The target is the PKD domain-containing protein from Haloterrigena salifodinae.

Target sequence: MFTAYSGSVSDPTTGTVITNATVEVDDPMEGALWTVEYEINDSRNRTYEIEHYMIINGTPEYRWATTLDPDENTVSERIGVPSSEQEAERHQLRIVRNETGADPTVVDSVNVTVRAE

Starting minibinder sequence: MDELFEKFLRERLKRGRFARIQRDFEEAGLGEEVEKFYRFVLENAESLSAREIEAEARRRLPRAPDKSVRELLTFFHDFWEFILEERRR

The two are predicted to dock like this:
């Protein structure tokens, strides 16, 4: 019997940047693909990053960050599917706005979950 | 490749992800650099934060596509979590 996997996403916390998010599992050996659709209002003095956290025992643990391209409207990545010893993999994607002279601000986020069924 | 890594590839359904990542870096002409980074992570992860590992990857792989670097980092963090789980057993 083959293990089935499913992906789910939360609603964005604000929806001011994230316009849609999905998770698909086509081939578990390739992992799960999350995609975030976004709209940003960048400038010389304002840029946006997406930060990737893995949720370990309820605590977000940082993995990486990258700058969002204002000329695109999606970003995606493959993540793992849970092993036989895990019921789910949980991730959080945070949109961070950086403005000159100000501290970074989390302006939106979404949780991504991949479950073994 | 050490025994824990082969166990990780087998038990966590990671073989296809790993093969794709290797191919992406080989096609970018960075196969040797990725191998050196992999050995660095295996030897030093306990003493470095995720942000330090990220910085080292970007330093060692500066011509790599950003998505490939992100996927590499996510993959090795998954492996590091597996190592920590194995030690707790």

All structures and binding outcomes here are predictions from computed models, and none has been measured.

Suppose we introduce Arg17Trp in the binder's second helix, where the arginine makes a backbone hydrogen bond with the target's Met29 and lies against Glu30, Gly31, Ile79 and Gly80. What happens to binding? Predicted binding increases, and this candidate becomes the best design so far. Trp17 keeps the backbone bond and trades Gly31 for the target's Arg78, while the binder's Arg70 gains a salt bridge to the target's Glu77. A broad ring plausibly covers this patch better than a flexible, positive side chain near Arg78.

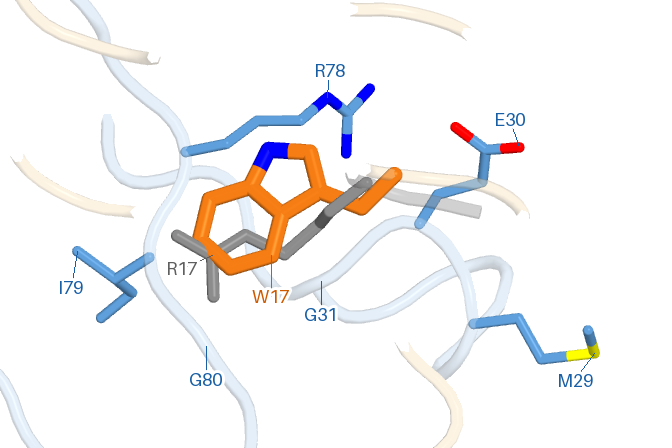
Arg17Trp beside target Met29, Glu30, Gly31, Arg78, Ile79 and Gly80, with the old side chain gray, the new one orange and target residues blue. Dashes in these pictures mark polar contacts in a single prediction; the text counts only contacts that most of the models share.

The binder's Arg20, on the same helix, forms a salt bridge with the target's Glu30 and sits near the like-charged Arg78. Is Arg20Thr likely to gain or lose affinity? It is predicted to lose affinity, so Arg20 stays. Threonine only grazes Glu30, and the binder's Trp17 also loses touch with that residue. The salt bridge seems to be worth more than any relief from repulsion.

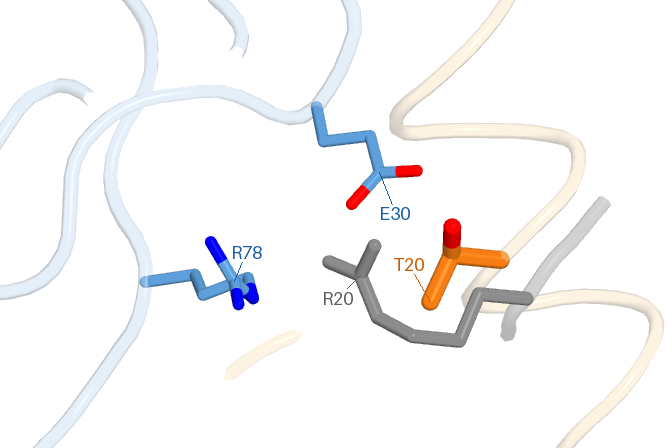
Arg20Thr with target Glu30 and Arg78.

In the binder's fourth helix, Glu54 hydrogen bonds to the target's Tyr62 and the backbone of Ala65, and rests on Tyr62 and Trp64. Binder Arg58 bonds to the same Ala65 backbone, and binder Glu71, in the fifth helix, lies near the target's Glu77. Is Glu54Asp + Arg58Glu + Glu71Ala harmful or helpful? Very harmful, according to the prediction, and we leave it behind. No reliable bound arrangement emerges. Shortening one partner of Ala65 and reversing the charge of another could undo that attachment, but no single substitution can be blamed.

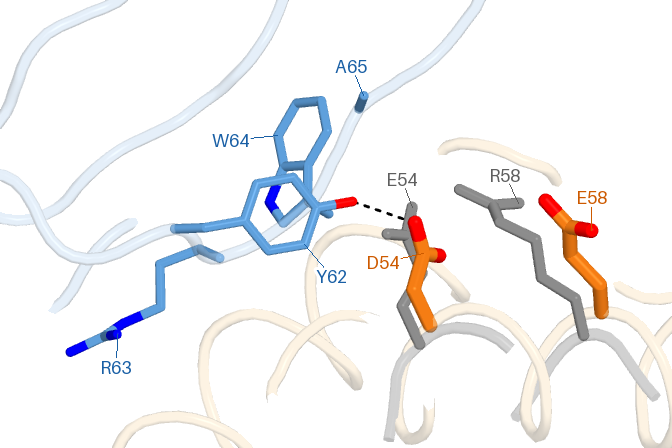
Glu54Asp + Arg58Glu with target Tyr62, Arg63, Trp64 and Ala65.

Does Arg12Leu, which replaces a first-helix residue that starts out against the target's Ser83, show enhanced affinity over the best design so far? No, predicted affinity is diminished, and Arg12 remains. Leucine finds no lasting partner, and the binder's terminal Arg89 loses its salt bridge to the target's Glu85. This polar edge may suit a long, polar side chain better.

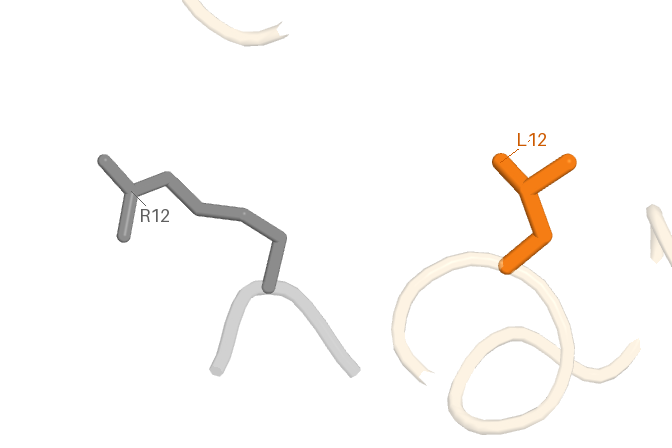
Arg12Leu, with the old binder laid onto the new pose and no target residue near enough to draw.

The binder's Lys14 brushes the target's Met29, Gly80 and Val81, while its Arg20 pairs with Glu30 and its Arg58 bonds to Ala65. What happens to binding with Lys14Glu + Arg20Gln + Arg58Ala? Predicted binding falls sharply, and the candidate is dropped. The model cannot place it on the target with confidence. Removing three positive charges may be costly against an acidic protein, especially when two belong to bonding side chains, though their separate effects are unknown.

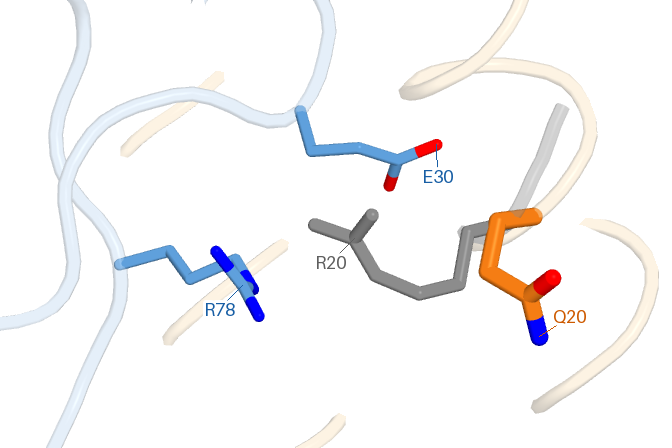
Arg20Gln with target Glu30 and Arg78, the variant overlaid on the earlier design's pose.

Is Arg51Lys, where the binder's fourth helix rests on the target's Tyr62, likely to gain or lose affinity? A loss is predicted, so we keep the arginine. Lysine still lies against Tyr62, and the contacts do not explain the difference. Arginine's flat guanidinium group may simply make a better neighbor for an aromatic ring.

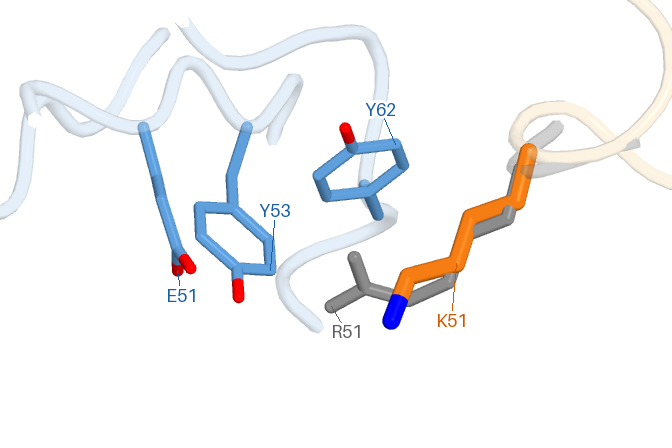
Arg51Lys with target Glu51, Tyr53 and Tyr62.

The binder's Glu71 places a negative charge near the target's Glu77. Is Glu71Trp harmful or helpful? Strongly harmful in the model, and it is not kept. Tryptophan settles against the target's Arg78, and binder His77 gains a bond to the backbone of Arg63. However, binder Lys67 loses its hydrogen bond to Ser76, and binder Thr74 leaves Ile79. The bulky ring perhaps shifts the fifth helix, at a cost that outweighs removing the repulsion.

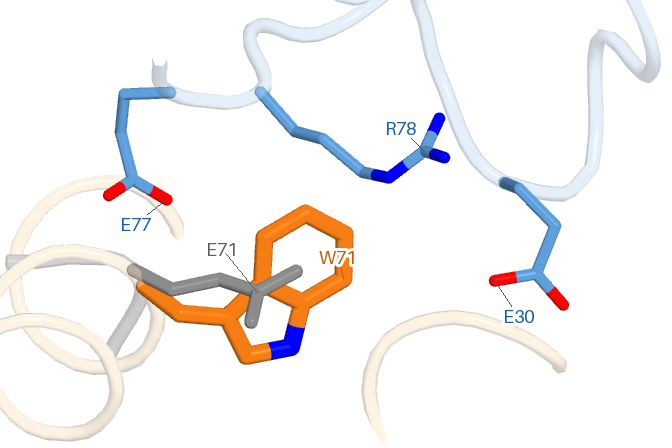
Glu71Trp with target Glu30, Glu77 and Arg78.

Does Glu54Arg, which reverses the charge of the binder residue touching the target's Tyr62, Trp64 and Ala65, enhance affinity? No, predicted affinity is greatly diminished, and Glu54 stays. The model finds no convincing way to dock this candidate. Arginine is longer than glutamate and donates hydrogen bonds where glutamate accepts them, so it probably cannot make the same connections.

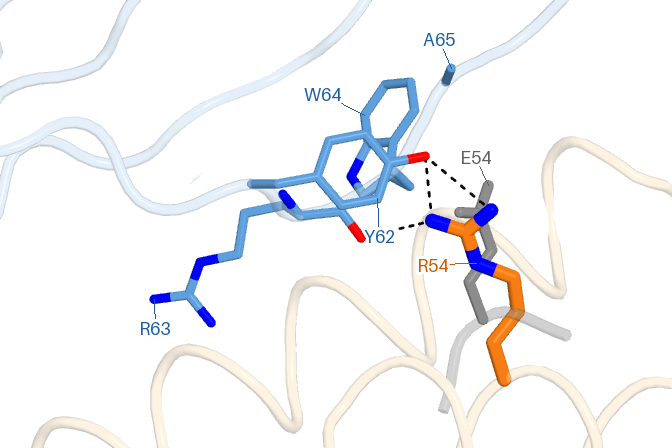
Glu54Arg with target Tyr62, Arg63, Trp64 and Ala65.

The binder's Val41, in the third helix, has no regular contact with the target. In the fifth helix, its Glu71 lies near the target's Glu77 and its Glu81 forms a salt bridge with Arg63. If we introduce Val41Ile + Glu71Asp + Glu81Leu, what happens to binding? It is predicted to increase, making this the best design so far, with all three substitutions carried forward.

Ile41 remains off the interface, and Asp71 is still near Glu77. Leu81 lightly touches the target's Met54, Ile56 and Arg63, while the binder's Asp78 takes over the salt bridge to Arg63. The design may benefit from setting a nonpolar residue beside a nonpolar patch while still pairing that charge, but we cannot credit any one substitution.

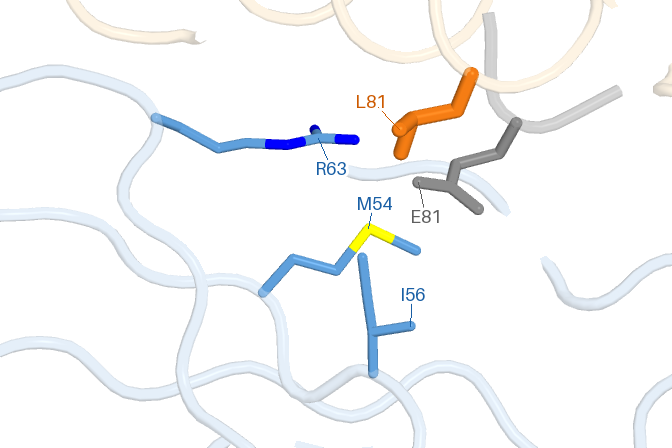
Glu81Leu with target Met54, Ile56 and Arg63.

Is Glu54Pro likely to gain or lose affinity, given that the binder's glutamate bonds to the target's Tyr62 and Ala65 and leans on Trp64? It is expected to lose a great deal, and is set aside. Proline makes only a glancing contact with the target's Arg63, and the binder's Arg58 loses its own bond to Ala65. Proline cannot replace glutamate's hydrogen bonds and may also distort the helix.

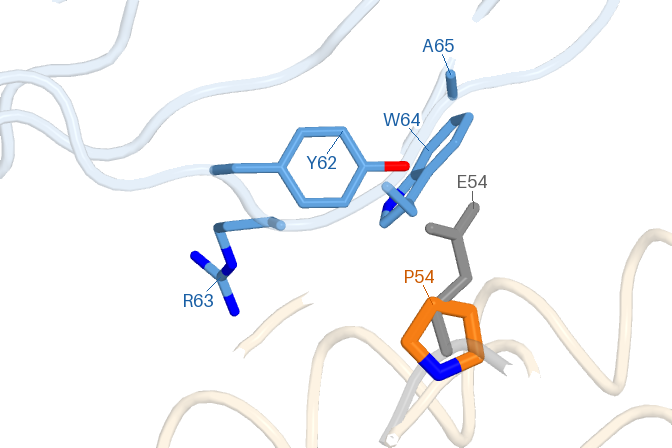
Glu54Pro with target Tyr62, Arg63, Trp64 and Ala65.

Is Glu54Gln, which puts an amide in place of the carboxylate facing the target's Tyr62, Trp64 and Ala65, harmful or helpful? Harmful, the prediction suggests, though less so than arginine or proline, and the glutamate is retained. Gln54 still bonds to Tyr62 and Ala65 and touches Trp64, but no longer nestles against Tyr62. Having the right length seems to preserve much of the fit, while the charged group probably accepts stronger hydrogen bonds.

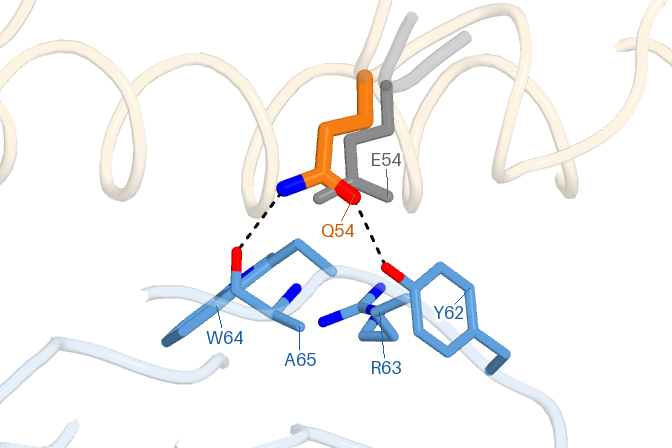
Glu54Gln with target Tyr62, Arg63, Trp64 and Ala65.

That same binder glutamate lies on the target's aromatic Tyr62 and Trp64 as well as making hydrogen bonds. Does the nonpolar Glu54Val show enhanced affinity? No, computed affinity is much diminished, and we move on without it. No dependable bound structure is found. Valine is short and has no polar tip, which supports the inference that this site needs both reach and hydrogen bonding.

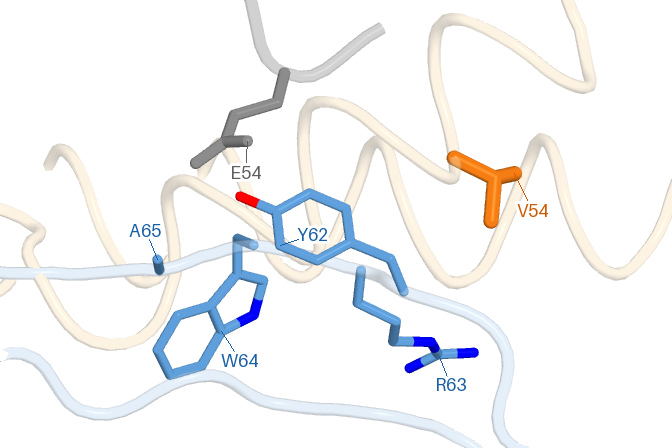
Glu54Val with target Tyr62, Arg63, Trp64 and Ala65, the variant overlaid on the earlier design's pose.

The binder's Arg70, in the fifth helix, lies across the target's Trp64, Thr66 and Glu77, bonds to the backbone of Ser76 and forms a salt bridge with Glu77. What happens to binding with Arg70Lys? Predicted binding decreases steeply, so Arg70 stays. Lysine touches Trp64, Thr66 and Glu77 too, but makes neither the hydrogen bond nor the salt bridge. Charge alone appears insufficient, probably because it takes arginine's forked end to engage both partners.

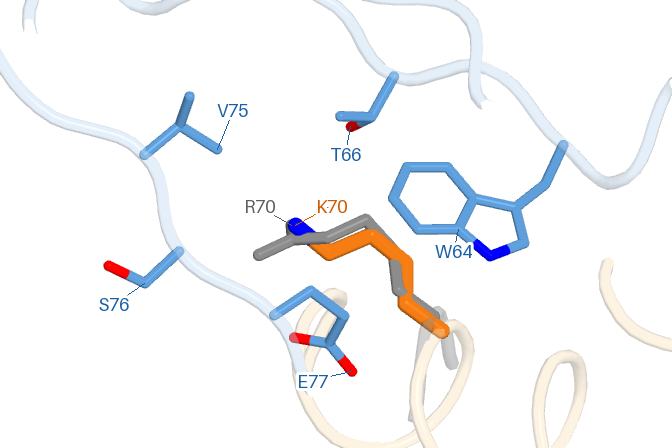
Arg70Lys with target Trp64, Thr66, Val75, Ser76 and Glu77.

Is Glu54Ser + Arg70Tyr + Glu85Ile likely to gain or lose affinity? It replaces the binder's links to the target's Tyr62 and Ala65, its links to Ser76 and Glu77, and a glutamate near the target's own Glu85. A large loss is predicted, and none of the three is kept. The model offers no trustworthy placement. Earlier candidates make positions 54 and 70 the likely causes, and the effect of Glu85Ile cannot be separated out.

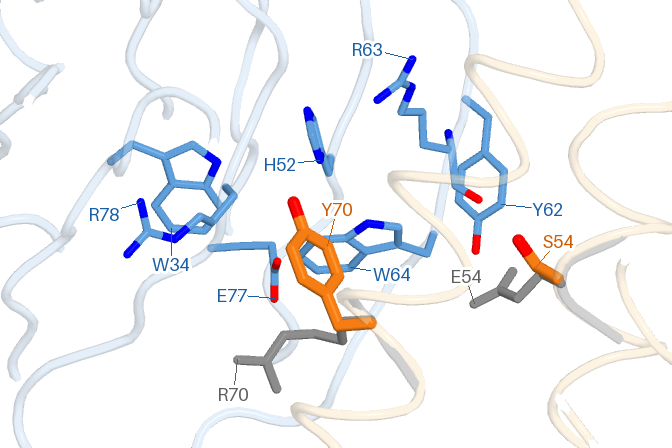
Glu54Ser + Arg70Tyr with target Trp34, His52, Tyr62, Arg63, Trp64, Glu77 and Arg78, the variant overlaid on the earlier design's pose.

The binder's Thr74, in the fifth helix, hydrogen bonds to the target's Trp64. Is Thr74Ser harmful or helpful? Helpful, by the prediction, and it gives us a new best design so far. Ser74 keeps the bond to Trp64 and adds one from its backbone to the target's Arg63. Losing a methyl group may let the helix sit closer while preserving the useful hydroxyl.

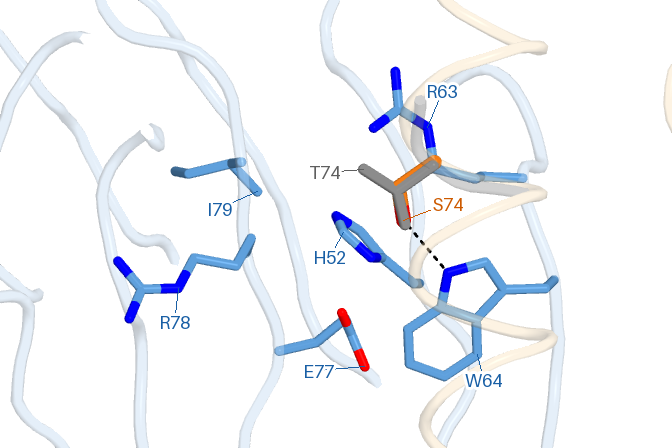
Thr74Ser with target His52, Arg63, Trp64, Glu77, Arg78 and Ile79.

The binder's Ala50 rests on the target's Tyr62, its Arg70 holds Ser76 and Glu77, and its Asp78 pairs with Arg63 near the target's Glu89. Does Ala50Glu + Arg70Met + Asp78Pro enhance affinity? No, modelled affinity is far lower, and the candidate is discarded. Its position on the target is left unresolved. Methionine lacks arginine's polar end, proline removes a charge and may kink the helix, and glutamate may crowd Tyr62, so any of them could contribute.

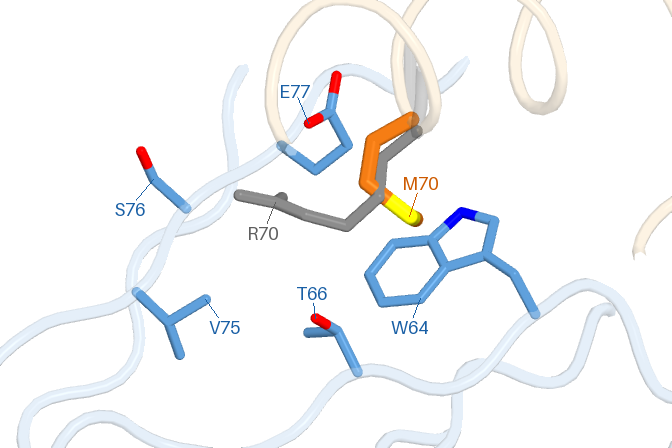
Arg70Met with target Trp64, Thr66, Val75, Ser76 and Glu77, the variant overlaid on the earlier design's pose.

The binder's Leu13, in a loop, skims the target's Tyr5, Pro28, Met29, Val81 and Pro82. Its Lys14 just reaches Gly80, and its Glu26 has no steady partner. What happens to binding with Leu13Asn + Lys14Arg + Glu26Ser? Predicted binding stays about the same, so the best design so far stands. Asn13 lies against the target's Met29, Arg14 brushes Met29, Gly80, Val81 and Glu89, and Ser26 stays clear. These peripheral positions seem tolerant, although opposing effects could be cancelling.

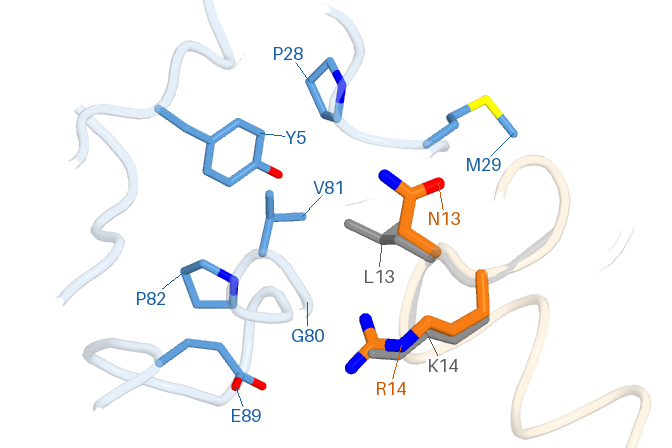
Leu13Asn + Lys14Arg with target Tyr5, Pro28, Met29, Gly80, Val81, Pro82 and Glu89.

The best design overall carries Arg17Trp + Val41Ile + Glu71Asp + Thr74Ser + Glu81Leu. It is predicted to bind far better than the starting design, through a confidently modelled interface.

Final sequence: MDELFEKFLRERLKRGWFARIQRDFEEAGLGEEVEKFYRFILENAESLSAREIEAEARRRLPRAPDKSVRDLLSFFHDFWLFILEERRR

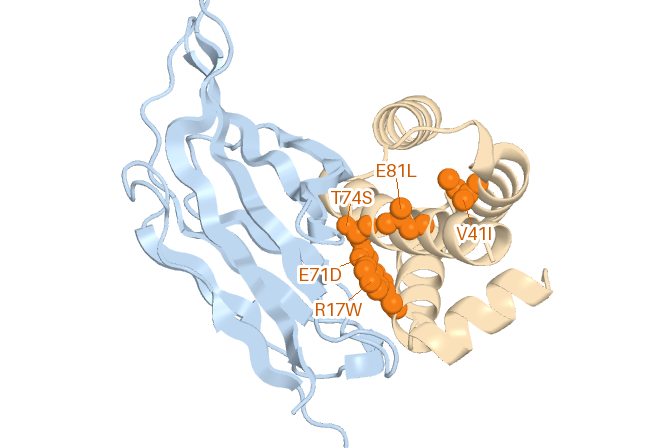
The whole final complex, with the target pale blue, the binder pale orange and the side chains that differ from the start as orange spheres.

What, then, does this target want from a binder? The predictions favor precise hydrogen bonding along its Tyr62 to Thr66 strand and at Ser76 and Glu77, supplied above all by glutamate at binder position 54 and arginine at 70. Around these, they favor arginine at 51 against Tyr62 and a small hydroxyl side chain at 74 beside Trp64. At the target's Met29 and Glu30, they favor a broad aromatic ring at binder position 17 and a salt-bridging arginine at 20, with arginine also preferred over leucine at 12. Leucine at 81 beside the target's Ile56, with Asp78 pairing with Arg63, is supported only as part of a combined change.

The predictions argue against altering the length or polar end of binder residues 54 and 70, even conservatively, and against a bulky ring at 71. They also caution against removing an apparent charge repulsion without checking which nearby bonds would go with it.